The target is a putative Se/S carrier protein-like domain-containing protein from Coriobacteriaceae, or possibly one domain of it: MLLAALRPPRPRTPHTVVSFTSTFDAMEAERLCQQAGVPGRIIPLPVEITAECGLAWSMPPDDETRAAFLAAVEGHLVPDGLYTLLV

The starting binder is a nanobody of 122 residues: QLQLVESGGGLVQAGGSLRLSCTASGFTGVMGWFRQGPGKEREFVASITGRYGVTYYADSVKGRFTISRDNAKNTLYLQMNSLKSEDTAVYYCATPTRSPSLKLKPEDVDYWGKGTRVTVSS

This is the structural model for those sequences.
């Protein structure tokens, strides 16, 4: 059976995804989060948010991590939007 | 009913250290420390998330205080080093359930401990 040799796709799981008005803000958010210990990573801006190219911050979906993110970026940048997406 | 019990306060000379503890009676998410100095309003000191242990500090204590927790023991800690006279206060353990940020406000707190007194002498 040829189908048995196919690798299953990686499971997509809920994440809080943050959009920004510029790639500079996305990279600054990554720097601030790394400094503060906020878990997450930069990803390509998901098409669910917009068809345009860009960067987003993806982090665990829990309210505590969102609160930590917002505290880490306060006074440095203003996020464009926060979304819960499967990524 | 969540109960918070602080301990570890006392009298210490400036430049000294103290470690505060707060034992929670059950599971909690974000936890934090506030303090109230003589004639002042209760102010935020530090907070920590439950799952990933992300910390946030008031500017006045950064580099001197360290918040930590032991989830297996439901215990929150505050290590206070390089103590100053302006650190004299009653320190309160706190659990917010609705805070939009780790920079906590008193109105976000659902449960307070009874407090533990810290006095820093010169």
């Amino acid at each position: 059976m040829l189908l048995a040799a196919l690798r299953p796709p990686r499971p997509r799981t809920p994440h809080t995804v943050v959009s920004f008005t510029s790639t500079f803000d996305a990279m600054e958010a990554e720097r601030l989060c790394q400094q503060a210990g906020v878990p997450g990573r930069i990803i390509p801006l998901p098409v669910e948010i917009t068809a345009e190219c860009g960067l987003a911050w993806s982090m665990p979906p829990d309210d505590e991590t969102r609160a930590a993110f917002l505290a880490a970026v306060e006074g440095h940048l203003v996020p464009d939007g926060l979304y819960t997406l499967l990524v | 009913q969540l109960q918070l019990v602080e301990s570890g306060g006392g009298l210490v000379q400036a430049g000294g250290s103290l470690r505060l503890s707060c034992t929670a009676s059950g599971f909690t998410g974000v936890m934090g420390w506030f303090r109230q100095g003589p004639g002042k309003e209760r102010e935020f000191v530090a907070s920590i998330t439950g799952r990933y242990g992300v910390t946030y500090y008031a500017d006045s204590v950064k580099g001197r205080f360290t918040i930590s927790r032991d989830n297996a023991k439901n215990t929150l800690y505050l290590q206070m080093n390089s103590l100053k006279s302006e650190d004299t206060a009653v320190y309160y353990c706190a659990t917010p359930t609705r805070s939009p940020s780790l920079k906590l406000k008193p109105e976000d707190v659902d449960y307070w401990g009874k407090g533990t007194r810290v006095t820093v002498s010169s």

The site comprises the target's helical residues Ala36, Asp63, Glu64, Thr65, Ala67, Ala68, Leu70 and Ala71, and its loop residues Gly37, Val38, Pro39, Pro60, Asp62 and Glu74. It thus combines an acidic stretch with a largely nonpolar surface. Numbering is sequential along each chain and follows no antibody scheme. All structures and binding outcomes described here are computed, not measured. Each design introduces replacements into the best design so far, initially the starting nanobody.

The first design is Gly29Lys + Gly50Arg. Binder Gly29 only grazes target Glu64, while Gly50 forms a backbone hydrogen bond to it. According to the structural model, the pair greatly increases binding, and both replacements are carried forward. Lys29 forms a salt bridge with target Asp63 and rests against Glu64, Arg50 retains the hydrogen bond, and binder Val30 gains its own backbone hydrogen bond to Glu64. Positive charge plausibly suits this acidic stretch, although the two contributions cannot be separated.

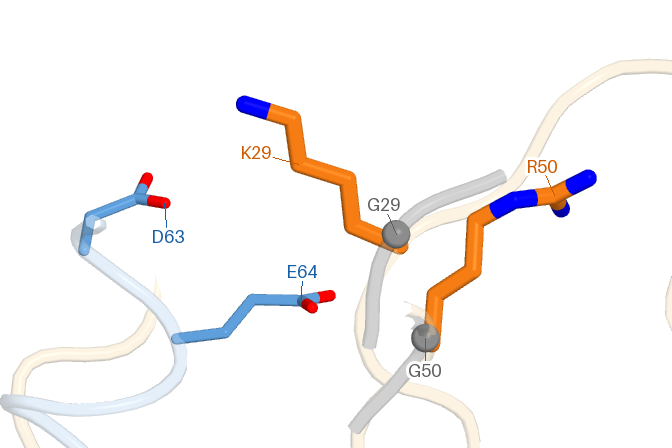
Gly29Lys + Gly50Arg beside target Asp63 and Glu64, with old side chains in gray, new ones in orange and target residues in blue. These views use one predicted model apiece and draw its polar contacts as dashes; the text goes by what most predictions agree on, which may be fewer bonds.

In Tyr52Phe + Ser99Gly, the original tyrosine lies against target Pro39 and Pro60, and the serine brushes Ala67. The variant is predicted to engage the target far less strongly than the best design so far. No reliable complex emerges, so its contacts are unknown; the missing tyrosine hydroxyl or a more flexible loop could be responsible.

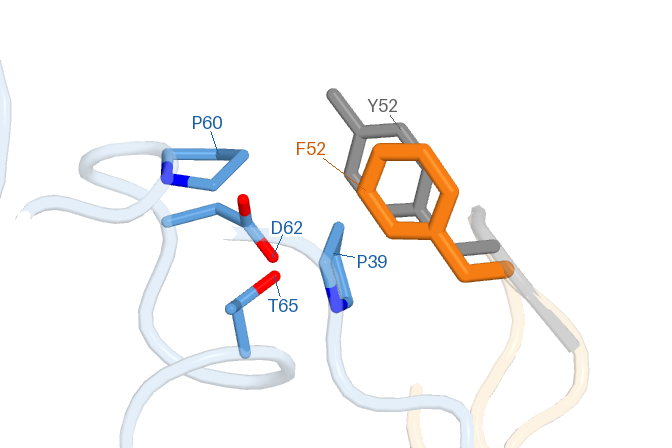
Tyr52Phe beside target Pro39, Pro60, Asp62 and Thr65.

Arg50Asn + Pro100Lys replaces the arginine hydrogen-bonded to target Glu64 and a proline lightly touching Ala67 and Leu70. Its computed effect on binding is strongly unfavorable. The binder cannot be placed with confidence, perhaps because it loses both a charge near the acidic stretch and proline's restraint on the loop.

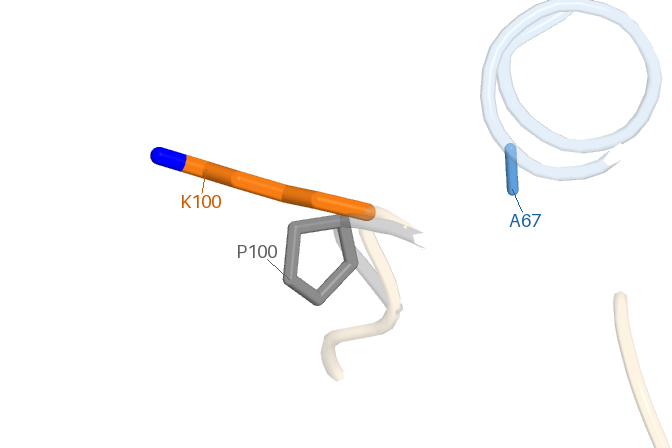
Pro100Lys superimposed on the earlier pose, near target Ala67.

Val30Thr + Tyr52Arg alters the valine that packs and hydrogen-bonds with target Glu64, and the ring covering Pro39 and Pro60. The pair sharply reduces predicted affinity, leaving no dependable pose. Both replacements add polarity, which may be poorly accommodated where nonpolar groups previously met the target.

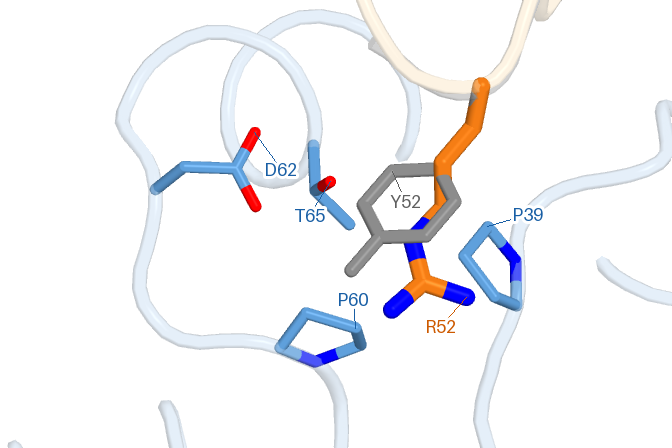
Tyr52Arg superimposed on the earlier pose, near target Pro39, Pro60, Asp62 and Thr65.

Arg50Tyr + Thr55Val revisits the arginine bonded to target Glu64, together with a threonine that skims Ala36. Here modelled binding goes down steeply, and the binder's placement is uncertain. A backbone hydrogen bond need not depend on the side chain, but tyrosine lacks the charge that may help arginine here.

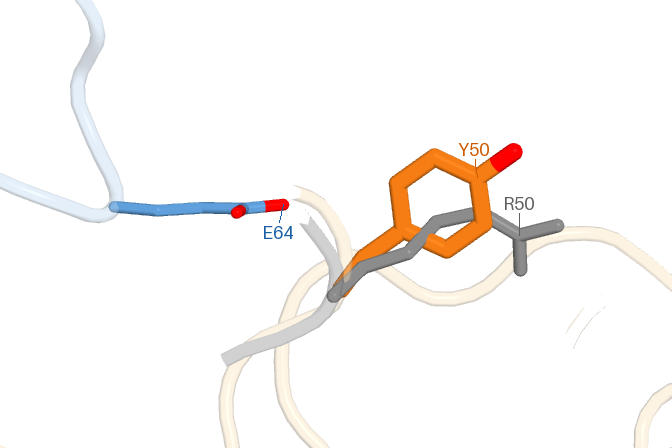
Arg50Tyr beside target Glu64.

Ser99Asp + Pro100Asn changes two residues in marginal contact with target Ala67, the proline also reaching Leu70. In silico, affinity declines greatly relative to the best design so far. Without a trustworthy pose, repulsion between aspartate and the acidic site is only a conjecture, as is loosening of the loop.

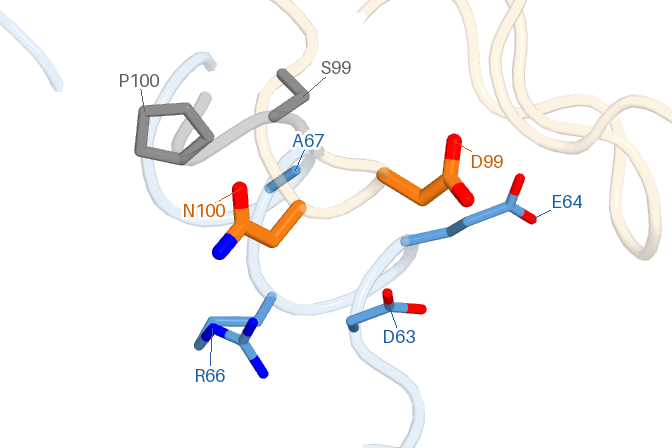
Ser99Asp + Pro100Asn superimposed on the earlier pose, near target Asp63, Glu64, Arg66 and Ala67.

In Tyr56Val + Leu102Glu, the original tyrosine rests on target Ala71, while the leucine contacts Ala68 and shares a backbone-to-backbone hydrogen bond with Ala67. The model indicates a large decrease in binding and yields no convincing complex. A shorter side chain and a carboxylate probably cover these alanines poorly.

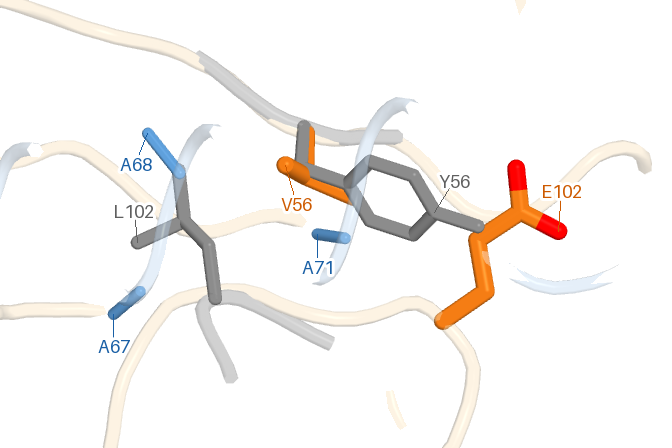
Tyr56Val + Leu102Glu superimposed on the earlier pose, near target Ala67, Ala68 and Ala71.

Lys29Gly + Arg50Trp replaces the lysine paired with target Asp63 and the arginine bonded to Glu64. This variant is expected to engage the target much more weakly than the best design so far. Its pose is unresolved, but the removal of both positive charges offers a plausible reason.

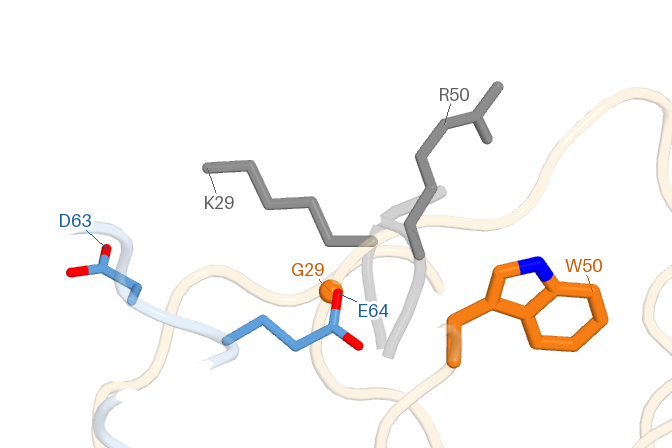
Lys29Gly + Arg50Trp beside target Asp63 and Glu64.

Arg51Phe + Tyr52Asn exchanges an arginine that just reaches target Glu64 and the tyrosine on Pro39 and Pro60. The predicted effect on binding is highly unfavorable, with no reliable placement. Asparagine may be too small and polar to cover the prolines, and another positive charge is lost.

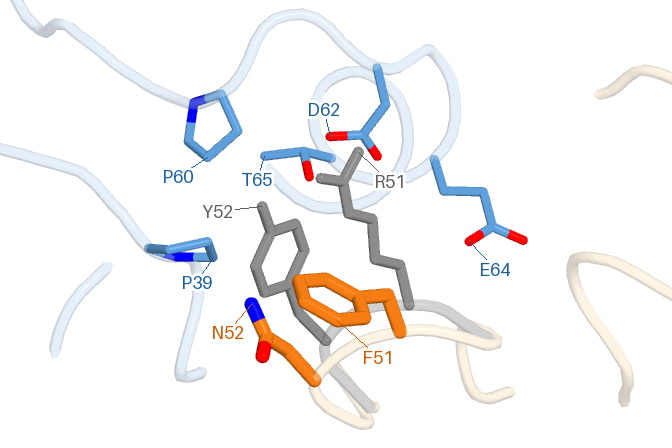
Arg51Phe + Tyr52Asn superimposed on the earlier pose, near target Pro39, Pro60, Asp62, Glu64 and Thr65.

Val30Ile + Ser99Thr alters the valine that packs and hydrogen-bonds with target Glu64, and the serine grazing Ala67. The pair enhances predicted affinity and joins Lys29 and Arg50 in the best design so far. Ile30 and Thr99 make the same contacts as their predecessors, so the contacts do not explain the gain. The added carbon atoms might fill space better or steady the loops.

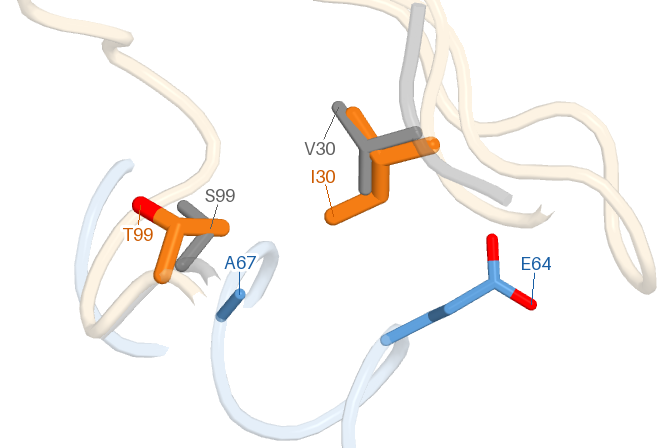
Val30Ile + Ser99Thr beside target Glu64 and Ala67.

Tyr52Trp + Ser101Glu replaces the ring on target Pro39 and Pro60 and a serine lightly touching Ala67, Leu70, Ala71 and Glu74. Computed binding falls sharply, and no credible pose remains. Tryptophan may be too bulky, or the new glutamate may repel target Glu74.

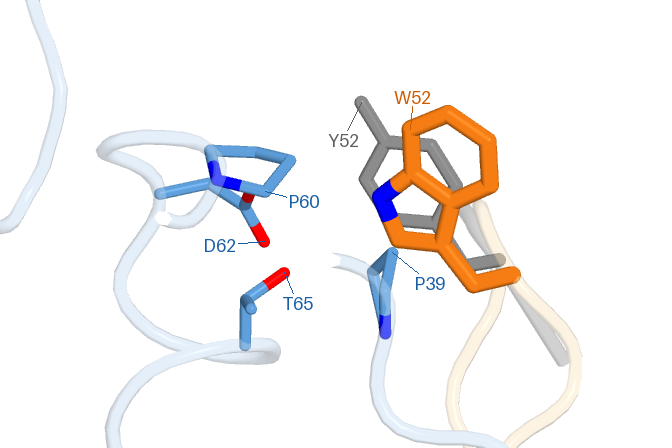
Tyr52Trp beside target Pro39, Pro60, Asp62 and Thr65.

Tyr52Leu + Pro100Val changes the same ring, along with the proline bordering target Ala67 and Leu70. In silico, affinity drops far below that of the best design so far. Leu52 keeps contact with target Pro39 but loses Pro60, and Val100 only brushes Arg66, Ala67 and Leu70. Binder Val54 loses its packing against target Val38, whereas binder Arg51 gains a salt bridge to Asp62 and a backbone hydrogen bond to Glu64. These polar gains apparently fail to offset poorer nonpolar packing or the loss of proline's rigidity.

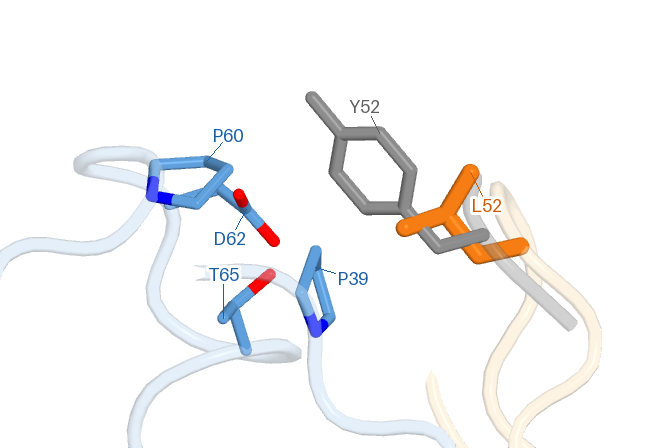
Tyr52Leu beside target Pro39, Pro60, Asp62 and Thr65.

In Lys29Tyr + Tyr52Phe, the original lysine bridges to target Asp63 and lies against Glu64, while the tyrosine covers Pro39 and Pro60. According to the structural model, the pair decreases binding. Tyr29 still meets Glu64 but forms no salt bridge, Phe52 still contacts both prolines, and binder Arg51 gains a backbone hydrogen bond to Glu64. The lost salt bridge is a likely cause, although the hydroxyl at position 52 may also matter, since both designs containing Phe52 fare worse.

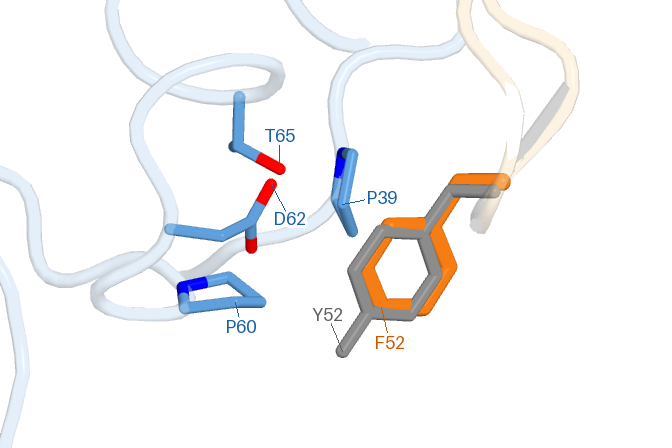
Tyr52Phe beside target Pro39, Pro60, Asp62 and Thr65.

Ile30Val + Thr49Ile changes two residues lying against target Glu64, the isoleucine also making a backbone hydrogen bond to it. The computed effect on binding is strongly unfavorable, and the complex is ill defined. Because earlier designs accommodate Val30, crowding or lost polarity at position 49 is a reasonable suspicion, though not tested alone.

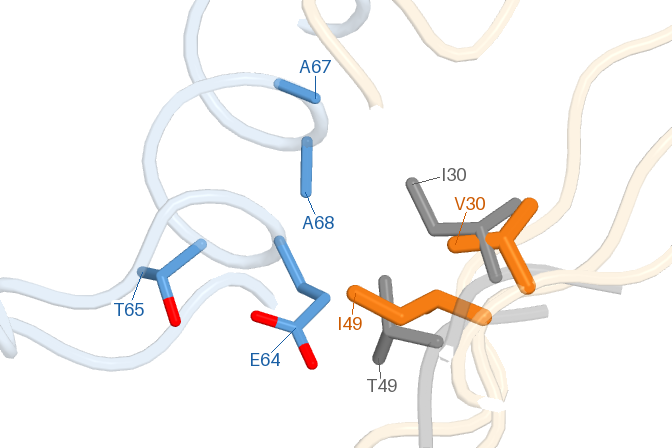
Ile30Val + Thr49Ile beside target Glu64, Thr65, Ala67 and Ala68.

Lys29Gly + Ile30Phe replaces the partner of target Asp63 and its neighbor, both of which rest on Glu64. The pair greatly reduces modelled affinity, and no dependable pose is found. Glycine cannot supply the salt bridge, and phenylalanine may not fit where valine and isoleucine do.

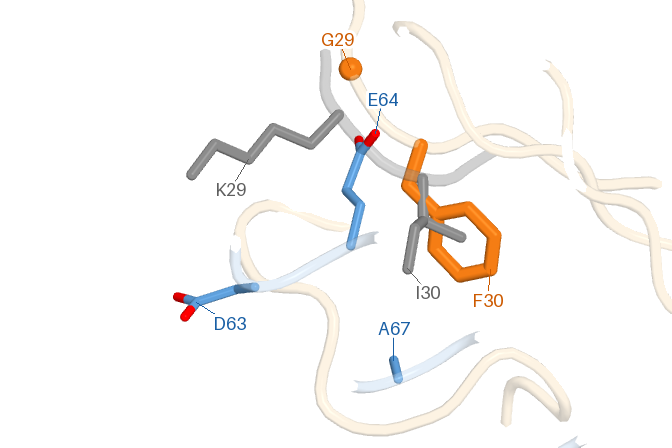
Lys29Gly + Ile30Phe beside target Asp63, Glu64 and Ala67.

In Thr49Gln + Val54Met, the original threonine contacts target Glu64, and the valine sits against Gly37, Val38 and Ala68. Predicted binding goes down markedly. The new contacts cannot be assigned with confidence, but longer side chains could hold these closely fitting surfaces apart.

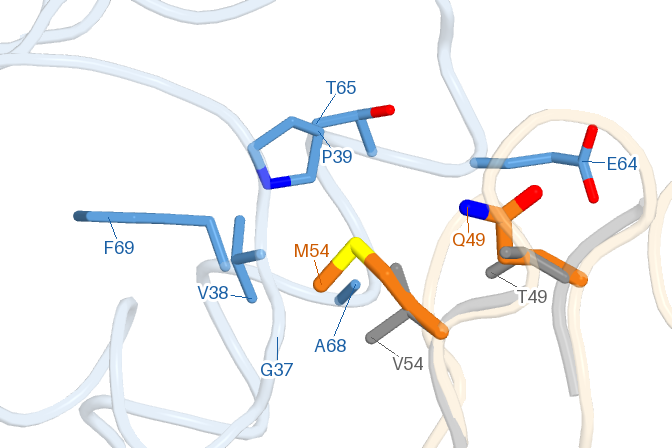
Thr49Gln + Val54Met superimposed on the earlier pose, near target Gly37, Val38, Pro39, Glu64, Thr65, Ala68 and Phe69.

Ser101Tyr + Lys103Arg alters the serine skimming target Ala67, Leu70, Ala71 and Glu74, and a lysine that forms a salt bridge with Glu74 in the starting design but now only grazes it and Ala71. In silico, affinity declines steeply relative to the best design so far. No reliable pose emerges; since charge is conserved, added bulk beside the helix may be the difficulty.

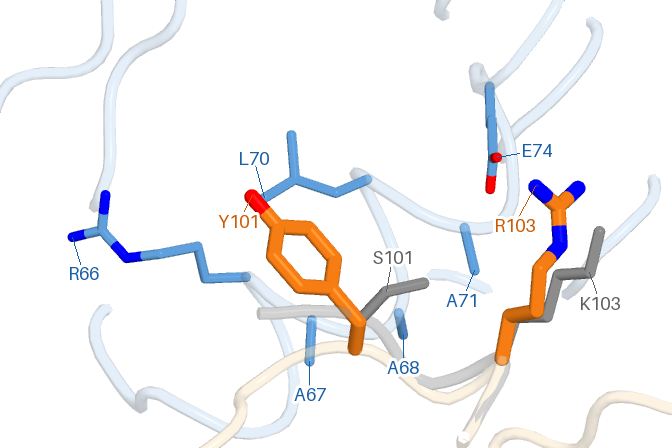
Ser101Tyr + Lys103Arg beside target Arg66, Ala67, Ala68, Leu70, Ala71 and Glu74.

The best design overall carries Gly29Lys + Val30Ile + Gly50Arg + Ser99Thr: QLQLVESGGGLVQAGGSLRLSCTASGFTKIMGWFRQGPGKEREFVASITRRYGVTYYADSVKGRFTISRDNAKNTLYLQMNSLKSEDTAVYYCATPTRTPSLKLKPEDVDYWGKGTRVTVSS

It is predicted to bind far better than the starting nanobody, although its modelled interface is only moderately confident.

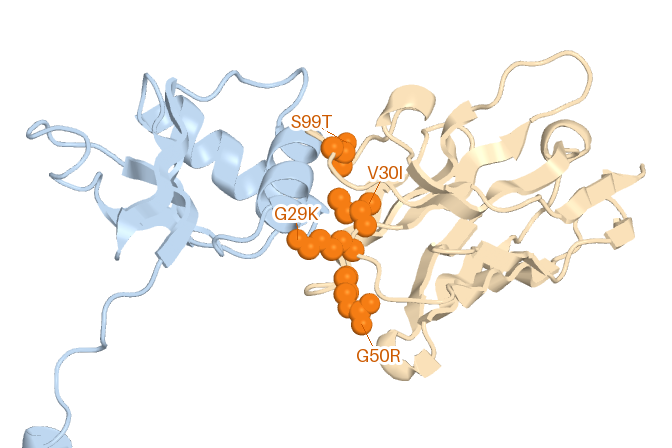
The final complex, with the target in pale blue, the binder in pale orange and side chains differing from the start as orange spheres.

The predictions favor a binder that surrounds target Glu64 and brings positive charge to the acidic stretch. Binder Lys29 pairs with target Asp63 and, together with Ile30 and Thr49, packs against Glu64, while Ile30 and Arg50 make backbone hydrogen bonds to it. On the nonpolar surface, they favor an aromatic ring, preferably tyrosine, at binder position 52 over target Pro39 and Pro60, and a compact Val54 against target Gly37, Val38 and Ala68. Binder Tyr56 and Leu102 provide hydrophobic cover for target Ala71 and Ala68, respectively, with the leucine's backbone bonded to Ala67.

The predictions disfavor designs that remove the charges at binder positions 29 and 50, replace Tyr52 or Pro100, enlarge residues 49, 54 or 101, or introduce acidic side chains at 99, 101 or 102. Because all replacements come in pairs, these preferences remain inferences about individual positions. Taken together, they point toward complementing the target's charge, preserving the nonpolar packing and otherwise making only small changes in side-chain size.